A Helical Minibinder Against the Ribonuclease VapC

The target is the ribonuclease VapC from Bacteria, a member of the family that supplies the toxin half of many bacterial toxin–antitoxin pairs. The binder is a small protein built from helices. The structures and the effects on binding described here are all computed, and no experiment has yet tested them.

The target chain, possibly one domain of the full protein, reads: MGLMLNTNVFIHSERSKSQIDFSPWEEYGDVYISAVTVSELLVGVHYADNESRRARRSAFVESILSKVPVLDFNTEVARVHAGLFASLSRQGMMIGAHDLIISATALVHNCAVLTENKNEFERVPGLETILFIKT

The starting binder reads: NYEELKKMSPEELEEFAEELADEILEEYIASGKGDDEDSDEMFIFLLSIAIRRILQYGGMNPEESQKIVDRIVDRVEEKLEKRRQ

Modelled complex:
């Protein structure tokens, strides 16, 4: 089983200066990020308020992309996403838009989601969530 | 949660984001992880992404969201710079 990471978990990682140490999370299996997480990171790069900050953030994002496979939002994920959207909407249990995309991606790829707050992701039928406990 | 964020006024949402950022900052400092400029810069970057997401989930438009993110990040950056000195 794979493990889907998001940006919140990276905050608590042990890391060398410009790189994240993925070792604590690899004990749960192979690690991935969603393309929507890549989008969130890159938006942060573009919003940097000076060129030096932008360059450092860009280098950080590129380091992640060189180490962690990205799972795309393709047609297979879109089909699962649409089913989840309709079902959760009818139940009044909708979750955030990016969280729903992450959930659909994780389901297609048989990944659990590592999260600090499992309340939202637990609403998704069939999705395994793993609570990240801060050390 | 998402539903609670959607119900907040812009003022409530900004206050919530500020409180959340302070909690995350205190955890970062208490962890003893990173206390050099590079580690702090990456923390600030990741914090900005988390805060932006919270504001967007609460329905705030991108321009207003970014102004609030910039304000919060600047304050956090100042605290971290003082800690390193």
């Amino acid at each position: 089983m794979g493990l889907m990471l998001n940006t919140n978990v990276f905050i608590h990682s042990e890391r060398s200066k410009s790189q994240i140490d993925f070792s604590p999370w690899e004990e749960y299996g192979d690690v991935y990020i969603s393309a929507v997480t890549v989008s969130e990171l890159l938006v942060g790069v573009h919003y940097a308020d000076n060129e030096s900050r932008r360059a450092r953030r860009s280098a950080f994002v590129e380091s992640i992309l060189s180490k962690v496979p990205v799972l795309d939002f393709n047609t297979e994920v879109a089909r699962v996403h649409a089913g989840l959207f309709a079902s959760l909407s009818r139940q009044g249990m909708m979750i955030g838009a990016h969280d729903l995309i992450i959930s659909a991606t994780a389901l297609v790829h048989n990944c659990a989601v590592l999260t600090e707050n499992k309340n939202e992701f637990e609403r998704v039928p069939g999705l395994e969530t793993i609570l990240f406990i801060k050390t | 949660n998402y539903e609670e964020l959607k119900k907040m006024s812009p003022e409530e949402l900004e206050e919530f984001a500020e409180e959340l950022a302070d909690e995350i900052l205190e955890e970062y400092i208490a962890s003893g992880k990173g206390d050099d400029e590079d580690s702090d810069e990456m923390f600030i970057f990741l914090l900005s992404i988390a805060i932006r997401r919270i504001l967007q989930y609460g329905g705030m438009n991108p321009e207003e969201s970014q102004k609030i993110v910039d304000r919060i990040v600047d304050r956090v950056e100042e605290k971290l710079e003082k800690r390193r000195q």

In the modeled complex, helix 3 of the binder supplies most of the interface. Its Phe45 sits among target residues Leu41, Gly44, Val45, Arg57, Phe60 and Val61, and its Leu46 lies against target Phe10, Ile11 and Phe60. Binder Ile49 meets target Thr7, Glu40 and Leu41, while binder Phe43 touches target Ile11. Charge surrounds this greasy center: binder Glu41 pairs with target Arg53 and Arg57, and binder Arg53 pairs with target Glu40. At one edge, binder Tyr57 contacts target Gly96 and Asp99. Helix 1 adds Tyr2, which rests on target Met94, Ile95 and Gly96. Each step below changes one or two binder residues and is compared with the running best, which at first is this starting design.

The first step is Leu46Val, in the middle of helix 3. The mutant underperforms the starting design in silico, so Leu46 stays. Leucine at this position touches target Phe10, Ile11 and Phe60; valine still reaches the first two but loses Phe60. The shorter side chain probably fills this hydrophobic spot less well. Binder Tyr57 also loses its packing against target Asp99.

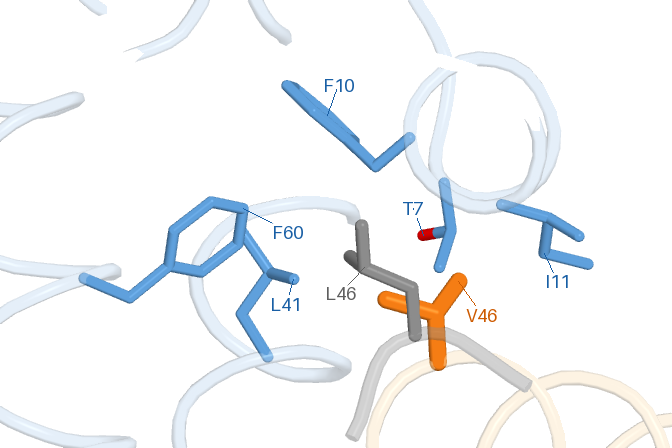
Binder mutation Leu46Val, with the old side chain in gray, the new one in orange and target residues Thr7, Phe10, Ile11, Leu41 and Phe60 in blue. Dashes in these pictures mark polar contacts in a single prediction; the text follows the consensus of the predictions, so the two can differ.

The next step is Ile49Val, one helical turn further along. It outperforms the running best in silico and is carried forward. Valine keeps all the target neighbors of isoleucine, namely Thr7, Glu40 and Leu41. Elsewhere, binder Asp38 gains a salt bridge with target Arg56. The contacts at position 49 itself do not explain the predicted gain; they show only that the smaller side chain is enough to hold them.

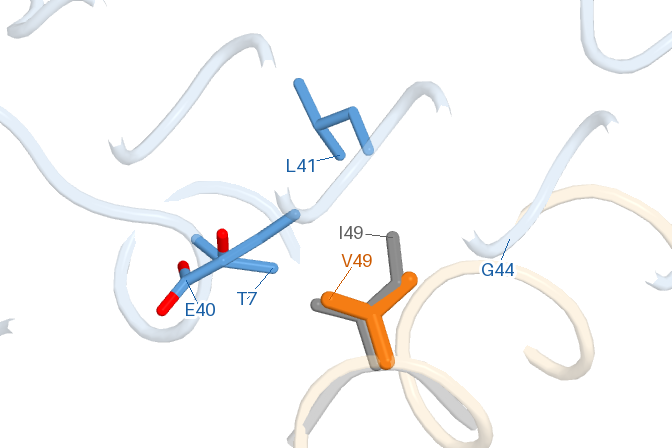
Binder mutation Ile49Val beside target residues Thr7, Glu40, Leu41 and Gly44.

Now Glu3Arg/Arg53Phe changes helix 1 and helix 3 together. The pair underperforms the running best by a wide margin in silico and is dropped. Glu3 had only slight contact with the target; Arg3 pairs with target Glu120 but also lies close to target Arg123, which carries the same charge. At position 53, arginine had a salt bridge with target Glu40 and a hydrogen bond to target Asn8, and phenylalanine keeps only a faint touch on Glu40 and His98. Binder Tyr2 also leaves target Met94, Ile95 and Gly96. Losing the charge at 53 may matter, but the two mutations cannot be separated here.

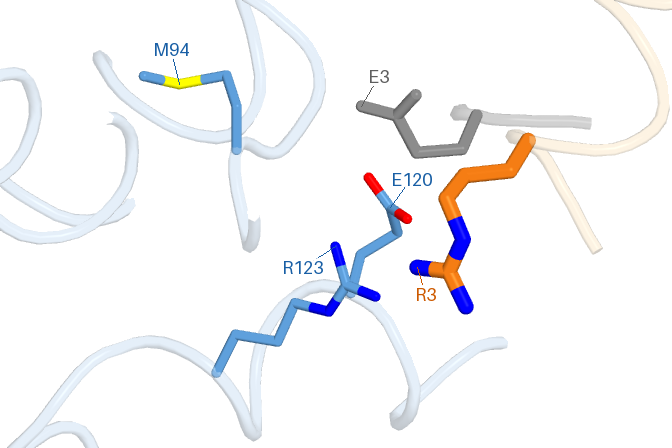
Binder mutation Glu3Arg near target residues Met94, Glu120 and Arg123.

Leu46Asp/Arg53Lys comes next, both in helix 3. This pair too falls far short of the running best in silico, and neither change is kept. Asp46 touches only target Ile11, where leucine also met Phe10 and Phe60. Lys53, by contrast, keeps a salt bridge with target Glu40 and adds one with target Asp99. A likely reason for the drop is the charged aspartate among hydrophobic target residues, though the step does not isolate it.

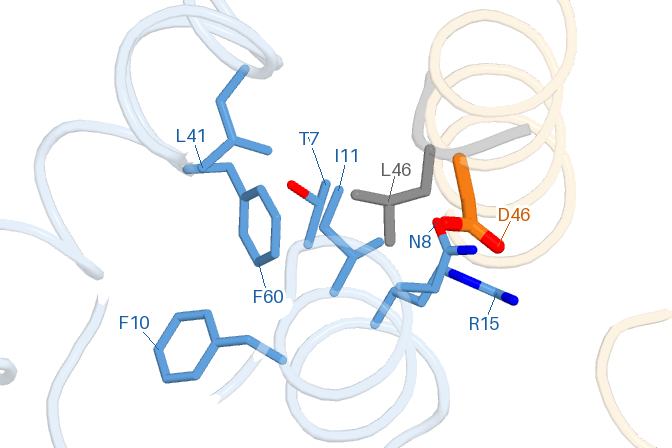
Binder mutation Leu46Asp near target residues Thr7, Asn8, Phe10, Ile11, Arg15, Leu41 and Phe60.

The following step is Glu41Leu, on the side of helix 3 that faces the target's arginines. It underperforms the running best in silico, and Glu41 remains. Glutamate packs on target Arg53 and Arg56 and forms a salt bridge with Arg53; leucine only packs on Arg56. An uncharged side chain cannot pair with this basic patch, which plausibly accounts for the result, even though binder Arg53 gains a hydrogen bond to target Thr7.

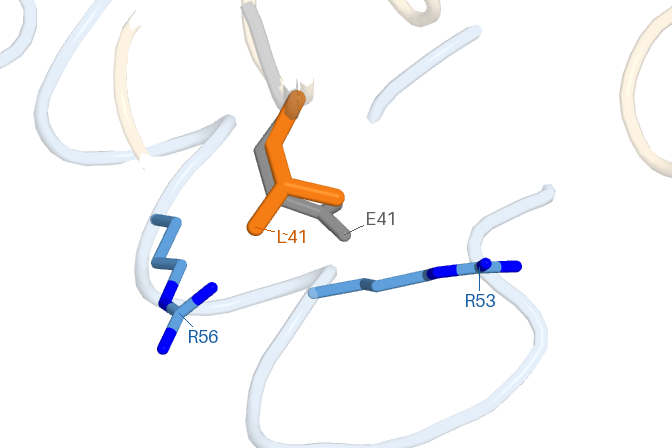
Binder mutation Glu41Leu facing target residues Arg53 and Arg56.

In the next step, Glu41His/Leu46Met, two neighboring helix 3 positions change at once. The double mutant underperforms the running best in silico and is set aside. His41 hydrogen-bonds to target Arg56 but gives up the salt bridge with target Arg53. Met46 keeps every target contact that leucine made and adds Leu41. The lost charge pairing at 41 is therefore the more visible cost, but the pair was modeled only together, so the blame stays unassigned.

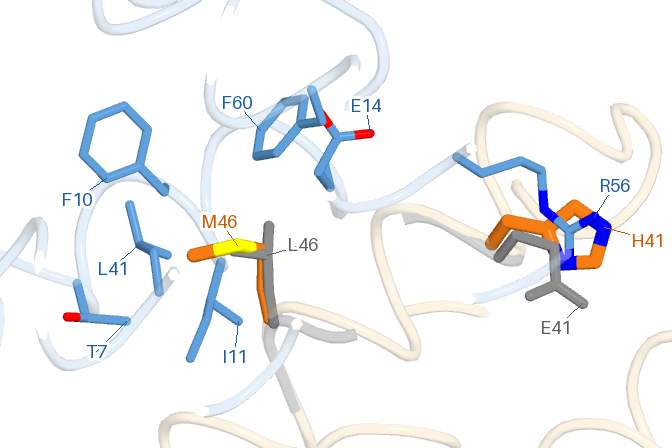
Binder mutations Leu46Met and Glu41His near target residues Thr7, Phe10, Ile11, Glu14, Leu41, Arg56 and Phe60.

Tyr57Asp follows, toward the end of helix 3. It outperforms the running best in silico and is carried forward. On paper it gives up a good deal: tyrosine packs on target Gly96 and Asp99 and hydrogen-bonds to Asp99 and to the backbone of His98, whereas the new aspartate merely sits near Asp99, a like charge. Meanwhile binder Arg53 gains a salt bridge with target Asp99 and packs on target His98, while losing its hydrogen bond to Asn8. That new pairing may help offset the losses, but the contacts do not fully explain the predicted gain.

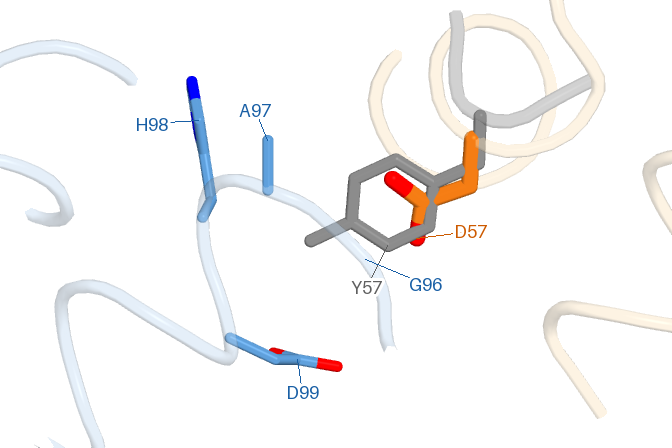
Binder mutation Tyr57Asp near target residues Gly96, Ala97, His98 and Asp99.

Next is Asp38Glu, near the start of helix 3. In silico it performs on a par with the running best, so Asp38 is retained. Aspartate makes only slight contact with target Arg56. The longer glutamate packs on target Lys17 and hydrogen-bonds to the side chain and backbone of target Ser18. At the same time binder Glu41 trades its salt bridge with target Arg57 for one with Arg56 and no longer packs on Arg53. These gains and losses may roughly cancel.

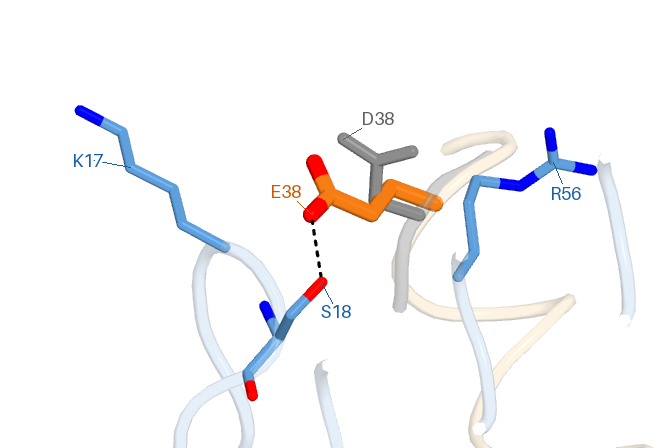
Binder mutation Asp38Glu near target residues Lys17, Ser18 and Arg56.

Phe45Val alters the aromatic residue at the center of helix 3. The mutant underperforms the running best by a wide margin in silico, and Phe45 stays. Phenylalanine touches target Leu41, Gly44, Val45, Arg57, Phe60 and Val61; valine holds on to Arg57 and Phe60 alone. The much smaller side chain probably leaves this hydrophobic pocket poorly filled. Binder Phe43 also loses its contact with target Ile11.

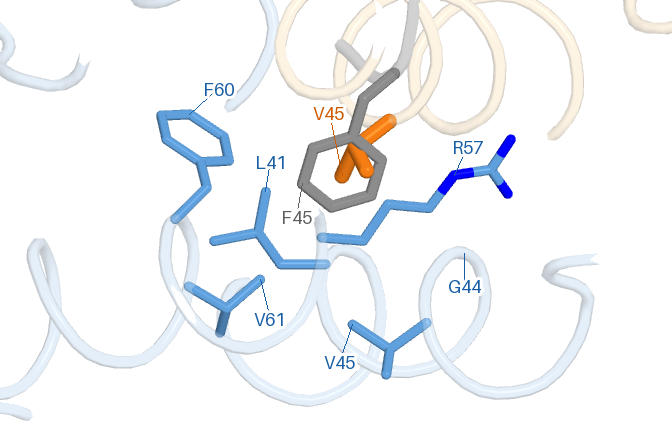
Binder mutation Phe45Val near target residues Leu41, Gly44, Val45, Arg57, Phe60 and Val61.

The same position changes again in Phe45Pro/Arg52Gln. This pair also lands far below the running best in silico and is not kept. Pro45 reaches only target Gly44 and Arg57. Gln52 has no steady target contact, where arginine had packed on target Val43 and Tyr47. Proline is both smaller than phenylalanine and poorly suited to the middle of a helix, a likely part of the trouble, though the share due to Arg52Gln is unknown.

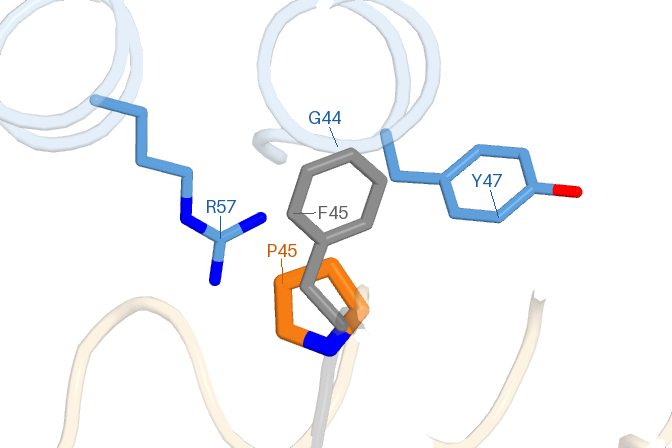
Binder mutation Phe45Pro near target residues Gly44, Tyr47 and Arg57, with the old binder laid onto the new pose.

Ile24Tyr/Ser39Glu is the next step, with one change in helix 2 and one in helix 3. The pair outperforms the running best in silico, and both mutations are carried forward. Ile24 had only grazed target Ile11; Tyr24 packs on target Ile11 and His12 and hydrogen-bonds to target Glu116. Glu39, like the serine before it, has only slight contact with target Arg15. Nearby, binder Lys33 gains a salt bridge with target Glu14, Met42 packs on target Ser18, and Leu47 packs on target Ile11. Tyrosine's larger aromatic surface and polar hydroxyl offer a plausible reason, but the pair was not split.

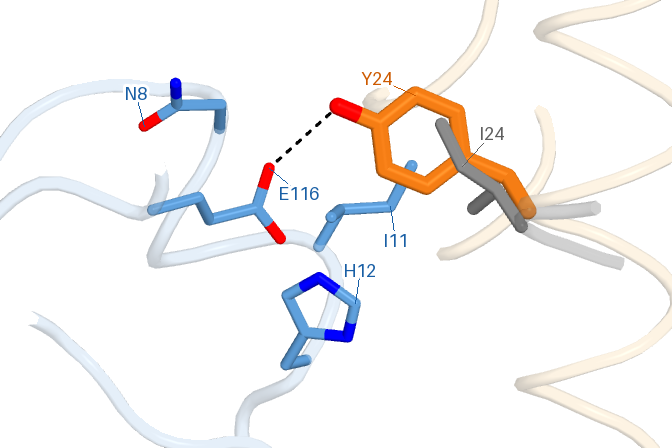
Binder mutation Ile24Tyr near target residues Asn8, Ile11, His12 and Glu116.

Then comes Met42Asn, in helix 3. The mutant matches the running best in silico, and Met42 is retained. Methionine packs on target Ser18, Arg56 and Phe60; asparagine keeps only Phe60. Binder Glu41 also loses its packing on target Arg53 and its salt bridge with target Arg57. That these losses leave the prediction level suggests that methionine's extra contacts count for little here.

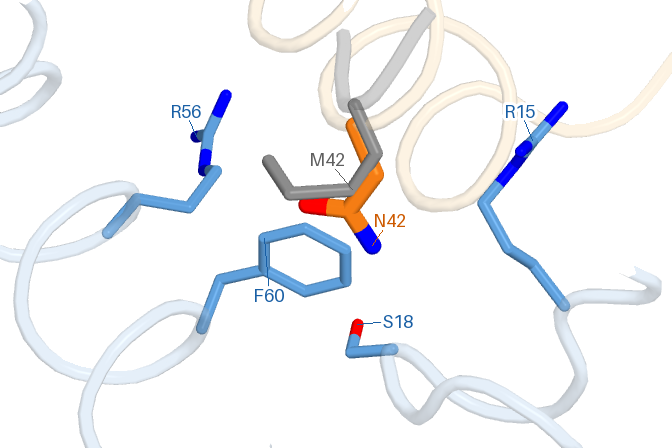
Binder mutation Met42Asn near target residues Arg15, Ser18, Arg56 and Phe60.

The neighboring residue changes in Phe43Ile. It underperforms the running best in silico, so Phe43 stays. Both side chains pack on target Ile11, but isoleucine lacks the flat aromatic ring, and its surroundings loosen: binder Lys33 loses its salt bridge with target Glu14, Met42 leaves target Ser18, and Leu47 leaves target Ile11. A new hydrogen bond from binder Glu27 to target His12 does not appear to make up for this.

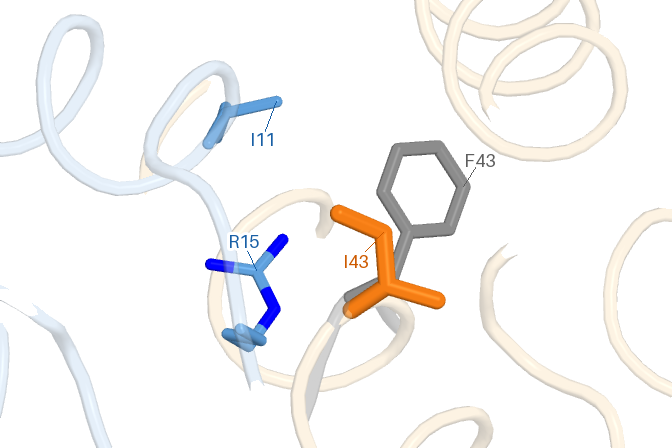
Binder mutation Phe43Ile near target residues Ile11 and Arg15.

Lys33Ser, in the loop before helix 3, is the next step. In silico it is level with the running best, and Lys33 is kept. Lysine pairs with target Glu14 but also lies close to target Arg15, a like charge; serine has no steady contact with the target. The attraction and repulsion around lysine may nearly balance, so that little is lost with it. Binder Tyr28 now packs on target Arg15.

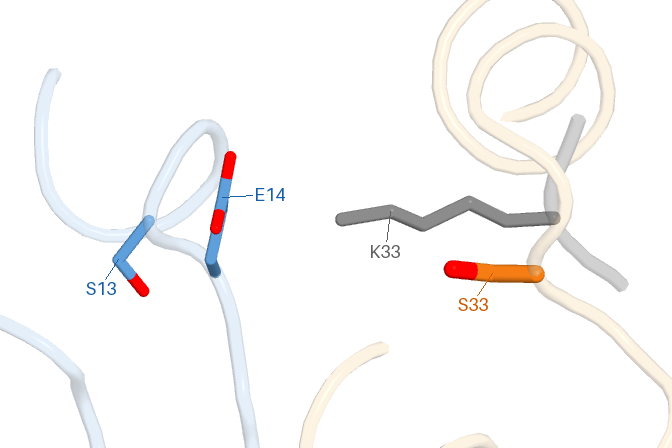
Binder mutation Lys33Ser near target residues Ser13 and Glu14.

Tyr28Arg moves to helix 2. The mutant performs about as well as the running best in silico, and Tyr28 remains. Tyrosine has only slight contact with target Arg15, and the new arginine sits close to that same residue with a like charge. Binder Leu47 also loses its packing on target Ile11. Since tyrosine contributed so little contact, there was probably little to lose.

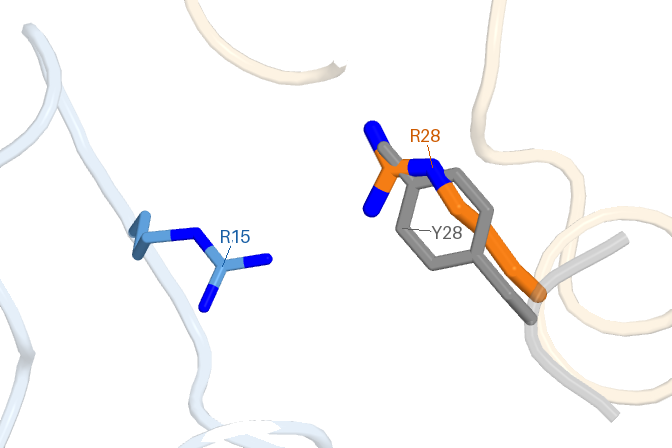
Binder mutation Tyr28Arg near target residue Arg15.

Arg53Tyr returns to helix 3. It underperforms the running best in silico, and Arg53 stays. Arginine forms salt bridges with target Glu40 and Asp99 and packs on target His98. Tyrosine still packs on Glu40 and His98 but, being uncharged, can form neither salt bridge, which is the likeliest reason for the drop.

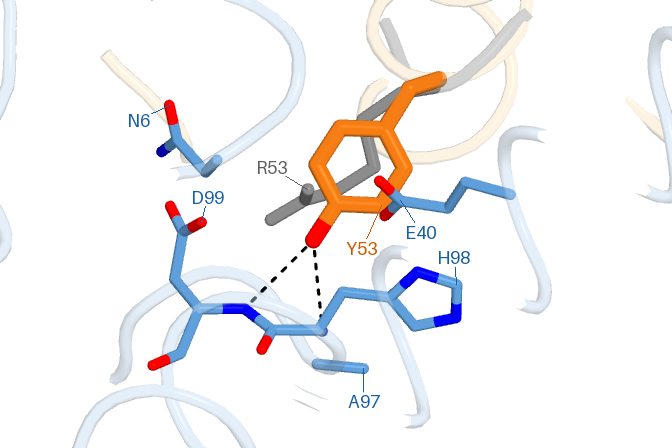
Binder mutation Arg53Tyr near target residues Asn6, Glu40, Ala97, His98 and Asp99.

The overall best design therefore carries Ile24Tyr, Ser39Glu, Ile49Val and Tyr57Asp, and it is predicted to outperform the starting design by a wide margin. Its sequence is: NYEELKKMSPEELEEFAEELADEYLEEYIASGKGDDEDEDEMFIFLLSVAIRRILQDGGMNPEESQKIVDRIVDRVEEKLEKRRQ

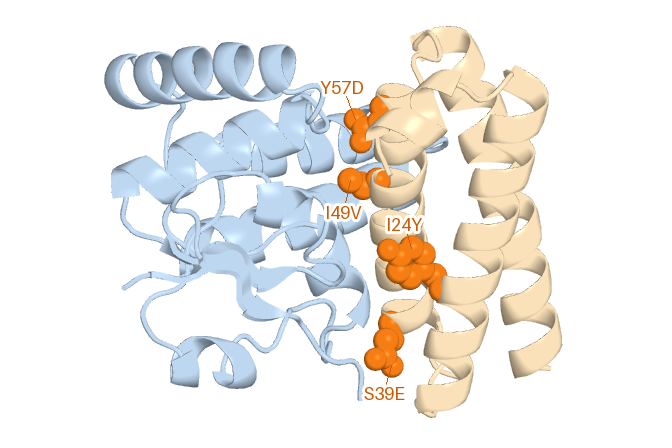
The whole final complex, with the target in pale blue, the binder in pale orange and the side chains that differ from the start as orange spheres.

Taken together, the predictions favor a binder helix that sets a hydrophobic center between charged flanks. Position 45 wants a large aromatic side chain to fill the pocket around target Leu41, Gly44, Val45, Phe60 and Val61; both replacements there fall far behind, although proline came with a second change. Position 46 favors leucine. Valine alone is worse, aspartate looks like a poor choice but was modeled only in a pair, and methionine remains unresolved. Position 43 favors phenylalanine over isoleucine against target Ile11, and position 49 favors valine over isoleucine.

Around that center, charge should complement charge. Position 41 favors glutamate facing the target's arginines, and position 53 favors arginine facing target Glu40 and Asp99; uncharged replacements at 53 lose those salt bridges, while lysine was never modeled alone. Aspartate is preferred to tyrosine at position 57, for reasons the contacts leave partly open. Tyrosine at 24 together with glutamate at 39 is favored as a pair, with tyrosine making the more visible contacts. Positions 28, 33, 38 and 42 tolerate the changes modeled there. What the predictions advise against is shrinking the aromatic residue at 45, removing the charge at 41 or 53, and, more tentatively, placing a charge at 46.